The target is the FlgD/Vpr Ig-like domain-containing protein from Bacteria division TA06.

Target sequence: MGIVGVGDKGEEGGFALGEPPRLLAPNRPNPFPDATTIQYVVPGRSSGRVPVRLMIYNILGQRVRTLVDRELTPGAYTVTWDGRDSAGIQAGSGIYFCRLEAGEASDVRKLVRMRGTSSR

Starting nanobody, numbered sequentially along the chain: EVQLVESGGGLVQAGESLRLSCAASGSDIVPLRMGWYRQPPGKQREGVAAINTFGSAEYAESVKGRFAISKANAKNTVYLQMNSLRPEDTAVYYCKVEGLFTSYWGQGTQVTVSS

Predicted complex (target, then binder):
Amino acid sequence: MGIVGVGDKGEEGGFALGEPPRLLAPNRPNPFPDATTIQYVVPGRSSGRVPVRLMIYNILGQRVRTLVDRELTPGAYTVTWDGRDSAGIQAGSGIYFCRLEAGEASDVRKLVRMRGTSSR
Amino acid sequence: EVQLVESGGGLVQAGESLRLSCAASGSDIVPLRMGWYRQPPGKQREGVAAINTFGSAEYAESVKGRFAISKANAKNTVYLQMNSLRPEDTAVYYCKVEGLFTSYWGQGTQVTVSS
């Protein structure tokens, strides 16, 4: 037997699940020396197309890299940042931010890059 | 339109197991999280378990180690395996599907655990 659930019935009383649902998963690995994998969700109806941008910024707010800039259907996706900026040069060790814009929704997560000290 | 179809409830004895399922049908919305809530007699509704689109699960402390949530690929179906049931688990269990702006609830399925 099917039951139709429509709209929000409200939550009353006390289950404290963790954070609200996010569009970005924590990147893995984090910290990362070379590359990191970023999972994200494009929300909406599965038949639609959504403009999606996924960008890496440094702590100064400068855009380091654009990883995704296209229309996508709603669903779950994966992309890898190889640690290079838009010119192909390795970004230094430090704190970065991954920003997802998917239609009217957005999410941001911190990334930590820790390059090896002796490698070249 | 999203329709939630719950199944698997019933009457069992303490120590036994039940498996609840909830299918979101008629939906083309990509959910961000799916989960189970319960309302014990005379008490407010409380969260039990939830799983997000990436497969990460969270549990209420009272059910950790006894209950397991899982989901089926691409079917928008969530399951709750309830082991080692106790009389305190007696409640109406509700499926919840959370989208970006709107959440949907099932009508509920009764679970009764007798001593």
């Amino acid at each position: 037997m099917g039951i139709v659930g429509v709209g929000d019935k409200g939550e009353e009383g006390g289950f404290a699940l963790g954070e609200p649902p996010r569009l970005l998963a924590p990147n893995r690995p984090n910290p990362f020396p070379d590359a990191t994998t970023i999972q994200y969700v494009v929300p909406g109806r599965s038949s639609g197309r959504v403009p999606v941008r996924l960008m890496i910024y440094n702590i100064l707010g400068q855009r380091v890299r654009t990883l995704v800039d296209r229309e996508l259907t709603p669903g779950a996706y994966t992309v890898t940042w190889d640690g290079r900026d838009s010119a192909g040069i390795q970004a230094g060790s430090g704190i970065y931010f991954c920003r997802l814009e998917a239609g009217e929704a957005s999410d941001v997560r911190k990334l930590v890059r820790m390059r090896g000290t002796s490698s070249r | 339109e999203v329709q939630l179809v719950e199944s698997g409830g019933g009457l069992v004895q303490a120590g036994e197991s039940l498996r609840l399922s909830c299918a979101a049908s008629g939906s083309d919305i990509v959910p961000l999280r799916m989960g189970w809530y319960r309302q014990p007699p005379g008490k407010q509704r409380e969260g039990v378990a939830a799983i997000n689109t990436f497969g990460s699960a969270e549990y209420a402390e009272s059910v950790k180690g006894r209950f397991a949530i899982s989901k089926a690929n691409a079917k928008n179906t969530v399951y709750l395996q309830m082991n080692s049931l106790r009389p305190e688990d007696t409640a109406v269990y509700y499926c919840k599907v959370e989208g970006l702006f709107t959440s949907y609830w099932g009508q509920g399925t009764q679970v009764t655990v007798s001593s």

All structures and binding effects described here are computed estimates that await experimental confirmation.

There is reason to expect that the first candidate, D28N/L32T/Y104F, binds far more weakly than the starting nanobody, which remains the reference, the best design so far. In CDR1, D28 forms a salt bridge with target R45, and L32 rests against target P21, L23 and V41; Y104 in CDR3 only grazes target V6. The candidate cannot be placed reliably on the target. Losing the charge or shortening the hydrophobic leucine could each contribute.

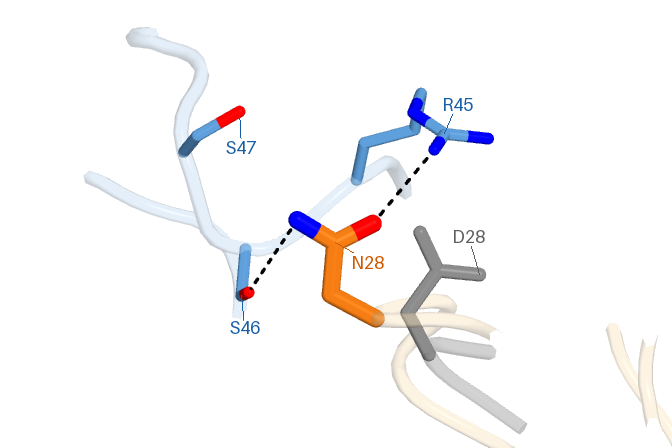
D28N beside target R45, S46 and S47, with the old side chain gray, the new one orange and the target blue. Here and below, any dashes link polar atoms that lie close in one sampled model; the text goes by what most predictions agree on, which may be fewer bonds.

The binder bearing E98D/Y104S is predicted to underperform the reference. In CDR3, the shorter acid keeps a marginal contact with target P21, while serine loses the tyrosine's light touch on target V6. The binder shifts, bringing framework Y37 against target F15, but these small contact changes do not clearly explain the decline.

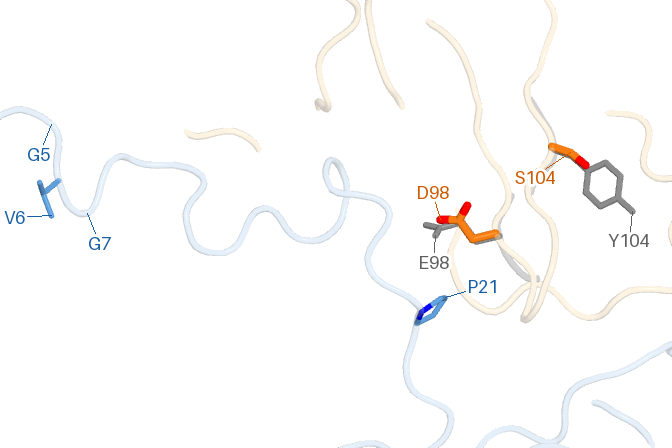
E98D/Y104S with target G5, V6, G7 and P21.

For variant T53F/E58V, computed affinity decreases relative to the reference. In CDR2, T53 lies against target V41, and E58 brushes target L17 and G18. No dependable complex emerges after the substitutions. A phenyl ring may be too bulky beside target V41, although its effect cannot be separated from removal of the acid.

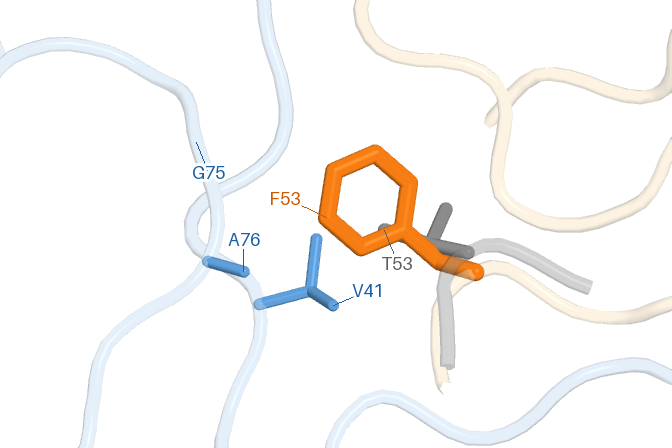
T53F with target V41, G75 and A76.

With A50Q, the binder likely ranks above the reference. This CDR2 alanine scarcely reaches target L17, whereas glutamine lies against target F15 in a shifted pose. The longer side chain plausibly spans a gap to the aromatic ring that a methyl group cannot. A50Q is carried forward in the new reference.

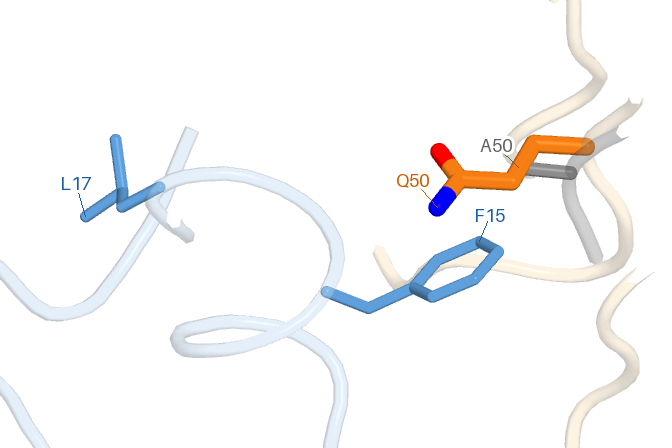
A50Q with target F15 and L17.

The I29W/L100I variant is set against the reference, and its modelled binding is about the same. In CDR1, tryptophan trades a glancing contact with target G44 for packing against target R45. In CDR3, isoleucine meets target P43 and A105 just as leucine does. Neither substitution is adopted at this step.

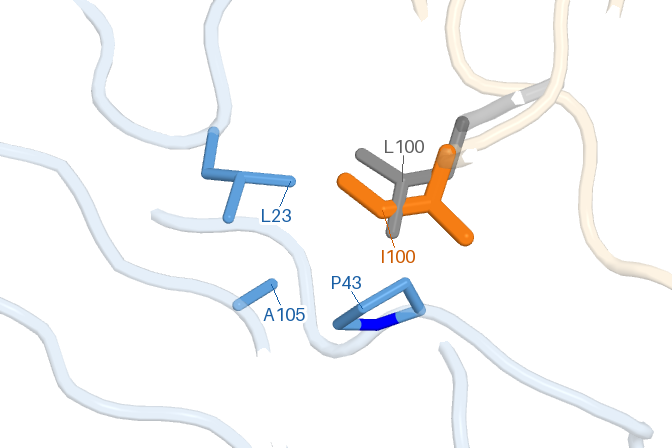
L100I with target L23, P43 and A105.

After I29W alone, the binder is expected to bind as before, and the reference stands. The indole again lies against target R45. Aromatic rings often pair well with arginine, but this added contact brings no evident advantage by itself.

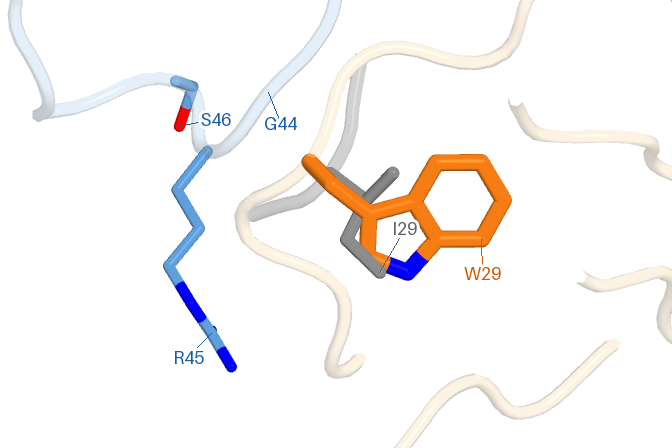
I29W with target G44, R45 and S46.

There is reason to expect that V30L/L32A makes binding much weaker. In the reference, V30 of CDR1 makes a backbone hydrogen bond with target G44 and touches target S46 and P74, while L32 covers target P21, L23 and V41. The candidate has no trustworthy pose. Alanine may leave that hydrophobic patch unfilled, and the larger residue at 30 may also disturb the loop.

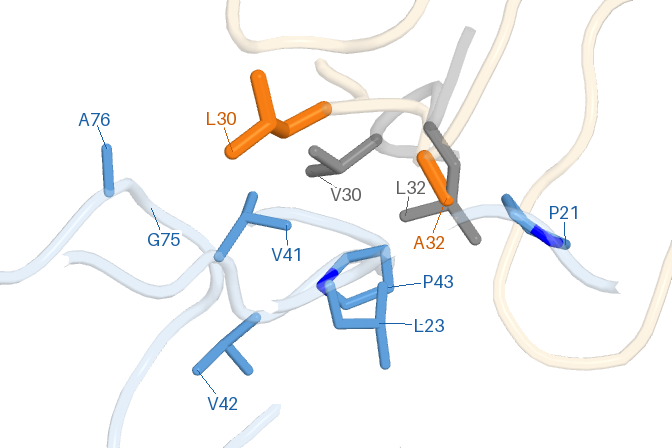
V30L/L32A with target residues including P21, L23, V41 and G75.

The binder bearing P31I performs like the reference in the predictions and does not replace it. Neither residue at this CDR1 position makes a lasting contact with the target. Replacing proline can free the backbone, but no benefit is apparent here.

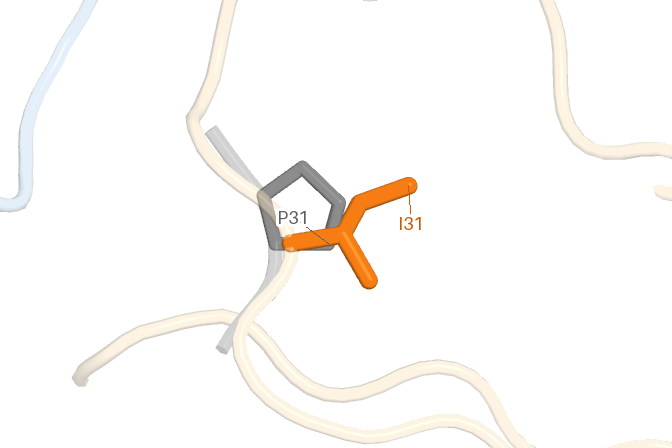
P31I, with no target residue near enough to be drawn.

For variant I29W/P31I/L100I, predicted affinity increases relative to the reference. W29 lies against target R45, I31 still has no persistent partner, and I100 now reaches target L23 as well as P43 and A105. Since I29W/L100I and P31I are each neutral, the gain appears to depend on combining them, perhaps because an altered CDR1 lets CDR3 settle onto the hydrophobic surface. All three substitutions enter the reference.

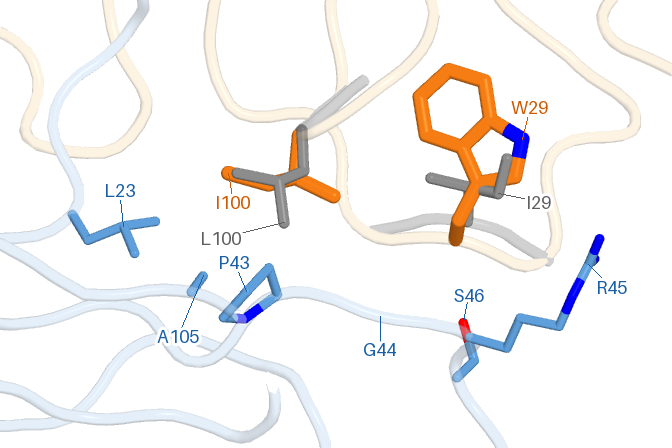
L100I and I29W with target L23, P43, G44, R45, S46 and A105.

With R33G/E58K, the binder likely ranks far below the reference. R33 in CDR1 donates a hydrogen bond to the backbone of target E19 and lies along target P21, while E58 now rests against target F15. Glycine removes the arginine side chain, lysine reverses the charge at 58, and no reliable binding arrangement is found. Either change could be responsible.

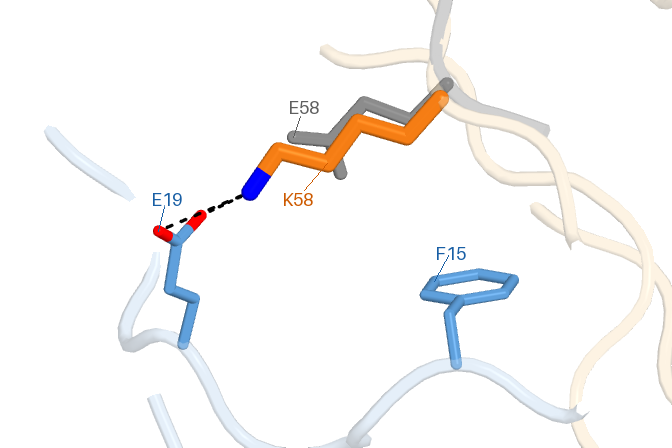
E58K with target F15 and E19.

Set against the reference, the Y59F/G99L variant shows superior computed binding. Position 59 in CDR2 still only skims target F15, as position 99 in CDR3 does target P21. Elsewhere, D28 gains a hydrogen bond to target S47. The local contacts do not explain the improvement, though replacing glycine might stiffen CDR3. Both substitutions are carried forward.

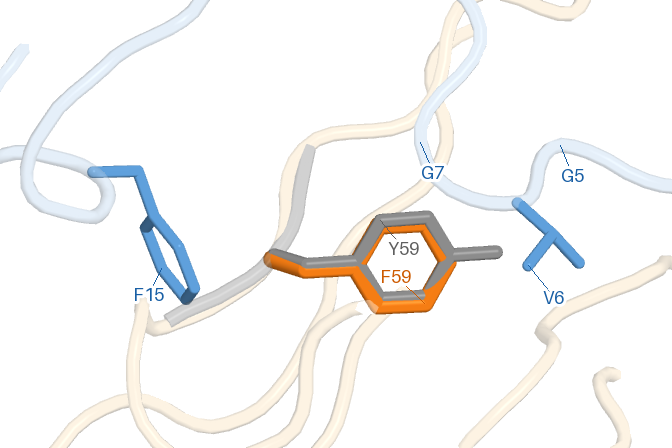
Y59F with target G5, V6, G7 and F15, the old binder superposed on the new pose.

After W29F/T53S, the binder is predicted to bind much as before, leaving the reference unchanged. The smaller ring at 29 preserves contact with target G44 and R45. Serine, lacking threonine's methyl group, hardly reaches target V41, and the bond from D28 to target S47 disappears. Neither interaction seems essential.

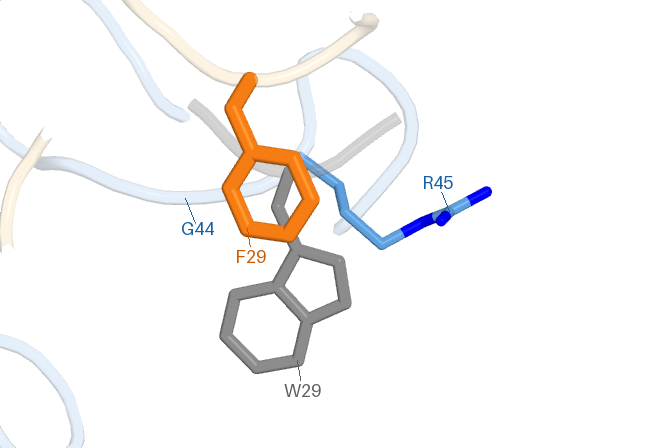
W29F with target G44 and R45.

V30L/Q50F/F59E can be expected to make binding far weaker. L30 keeps its backbone bond to target G44 and contacts target G75 as well as P74; F50 stays against target F15, which E59 only grazes. The pose shifts, however, separating L32 from target V41 and D28 from target S47. This displacement may underlie the loss, but it cannot be assigned to one substitution.

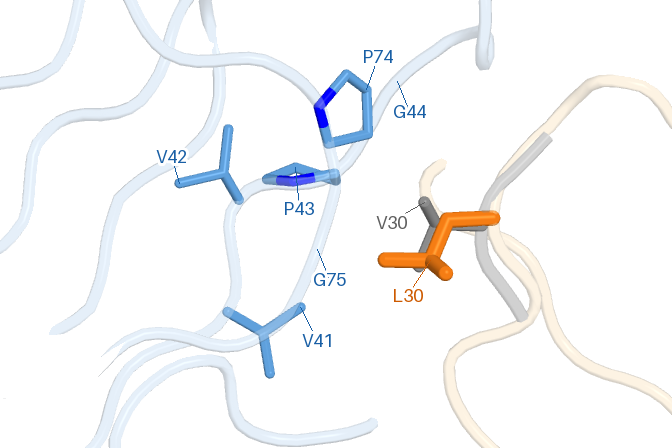
V30L with target V41, V42, P43, G44, P74 and G75.

The binder bearing R33F/G55I is predicted to underperform the reference by a wide margin. F33 still meets target P21 but cannot donate arginine's hydrogen bond to the target E19 backbone. Position 55 in CDR2 has no stable contact before or after. L32 leaves target P21 and L23 for P43, and D28 loses target S47. New contacts of V30 with target S46 and F54 with target A76 apparently do not compensate.

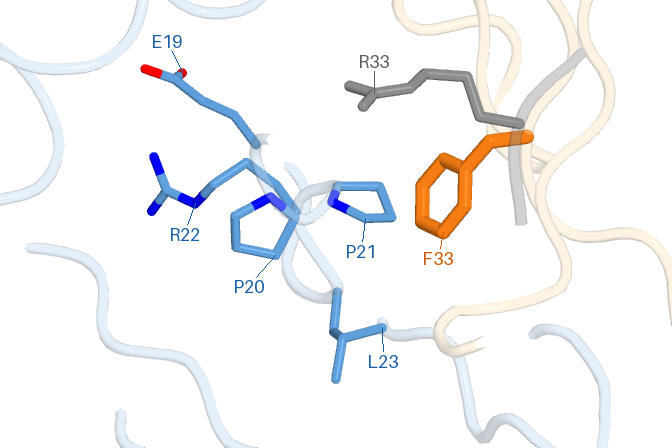
R33F with target E19, P20, P21, R22 and L23.

For variant F54Y, modelled affinity falls sharply relative to the reference. F54 in CDR2 nestles among target L23, L24, A25, Q39, Y40 and V41. Tyrosine gains a hydrogen bond to the backbone of target L23 but gives up packing against that residue and L24. Since only a hydroxyl is added, the site seems to prefer a snug nonpolar ring, with the new bond failing to repay the cost of accommodating a polar group.

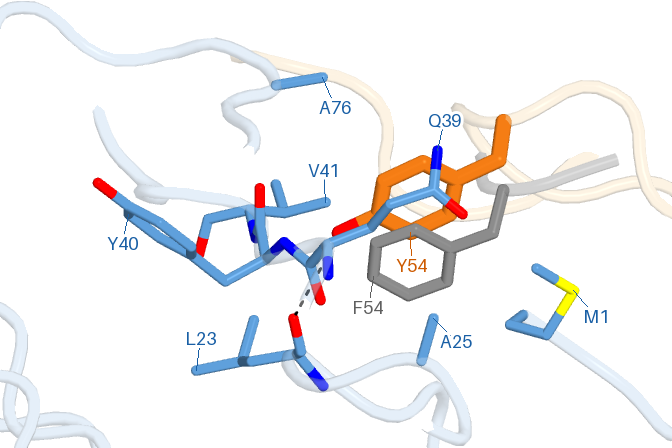
F54Y with target residues including L23, A25, Q39, Y40 and V41.

With V30F/L32W/Q50W, the binder likely ranks far below the reference. Large aromatics replace V30 beside target P74, L32 on target P21, L23 and V41, and Q50 beside target F15. No convincing complex results, possibly because sites already in contact have little room for extra bulk.

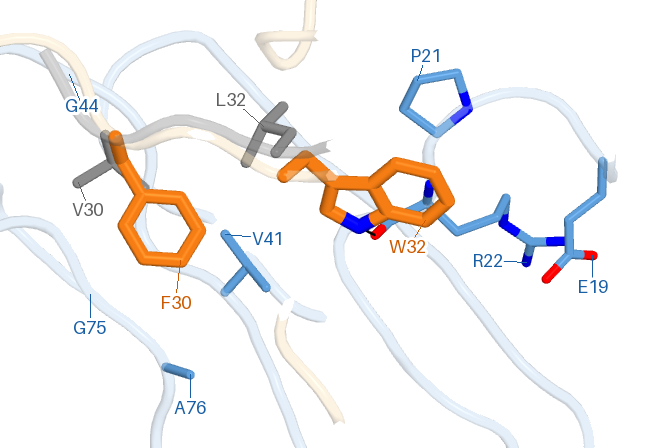
V30F and L32W with target residues including P21, V41, G44 and G75.

When L32A/E98D is compared with the reference, its predicted binding is markedly inferior. A32 retains target P21 but no longer reaches L23 or V41, while D98 preserves glutamate's contact with target P21. As the binder shifts, F54 loses target L23, and I100 loses target A105, which binder F101 now meets. Leucine 32 may therefore help seat the neighbouring loops, although E98D could share in the loss.

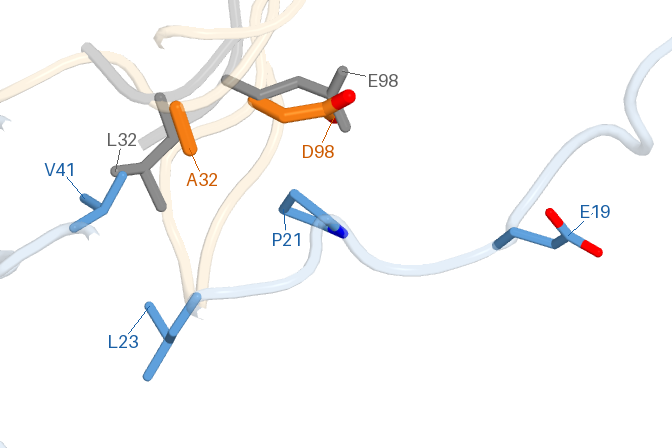
L32A/E98D with target E19, P21, L23 and V41.

After L32R, the binder is expected to bind far more loosely, and its position on the target becomes uncertain. This substitution isolates position 32. Target P21, L23 and V41 offer a nonpolar surface that suits leucine and probably accommodates neither the length nor the charge of arginine.

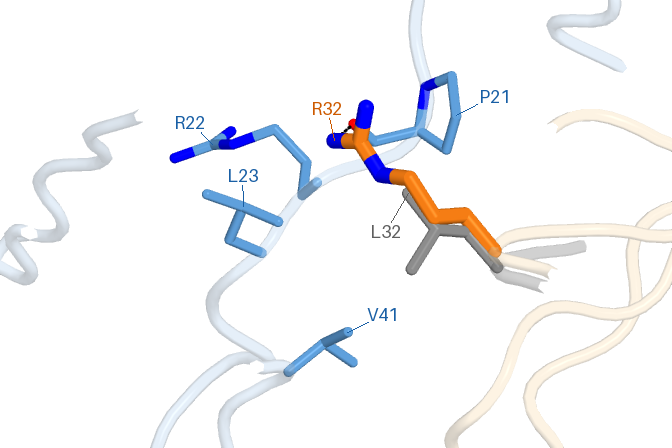
L32R with target P21, R22, L23 and V41.

There is reason to expect that D28T makes binding neither stronger nor weaker, so the reference is kept. Threonine loses the salt bridge and packing with target R45 and the hydrogen bond to target S47, yet its backbone retains the bonds to target S46. The main chain at 28 thus appears more important than the charge.

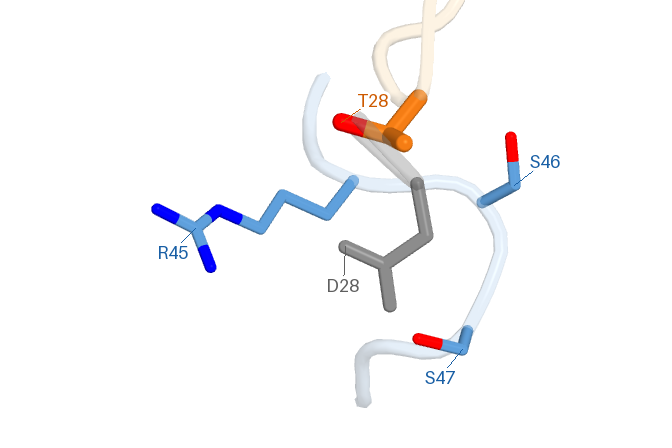
D28T with target R45, S46 and S47.

The best design overall carries I29W/P31I/A50Q/Y59F/G99L/L100I. It is predicted to bind far better than the starting nanobody, with a confidently modelled interface.

Final sequence: EVQLVESGGGLVQAGESLRLSCAASGSDWVILRMGWYRQPPGKQREGVAQINTFGSAEFAESVKGRFAISKANAKNTVYLQMNSLRPEDTAVYYCKVELIFTSYWGQGTQVTVSS

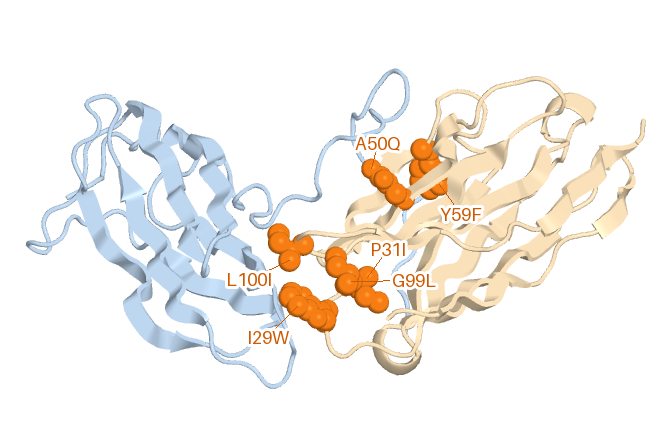
The final complex, with the target pale blue, the binder pale orange and side chains that differ from the start as orange spheres.

The predictions favor a binder built around closely fitted hydrophobic side chains: leucine at 32 against target P21, L23 and V41, and phenylalanine at 54 between target L23–A25 and Q39–V41. They also favor retaining arginine at 33, bonded to the target E19 backbone, and a compact valine at 30, although both are tested only in combination. The backbones of binder residues 28 and 30 hold target S46 and G44, while the acid at 28 appears dispensable.

Around this core, the predictions favor glutamine at 50 reaching target F15, the set of W29, I31 and I100, and the pair F59 and L99, with each group's benefit seen only jointly. Phenylalanine at 29 with serine at 53 is tolerated. The clearest things to avoid are arginine at 32 and a ring hydroxyl at 54. Combined substitutions also argue against shrinking or enlarging residue 32, adding bulk at 30 or 53, placing aromatics at 50, and replacing the glutamates at 58 and 98.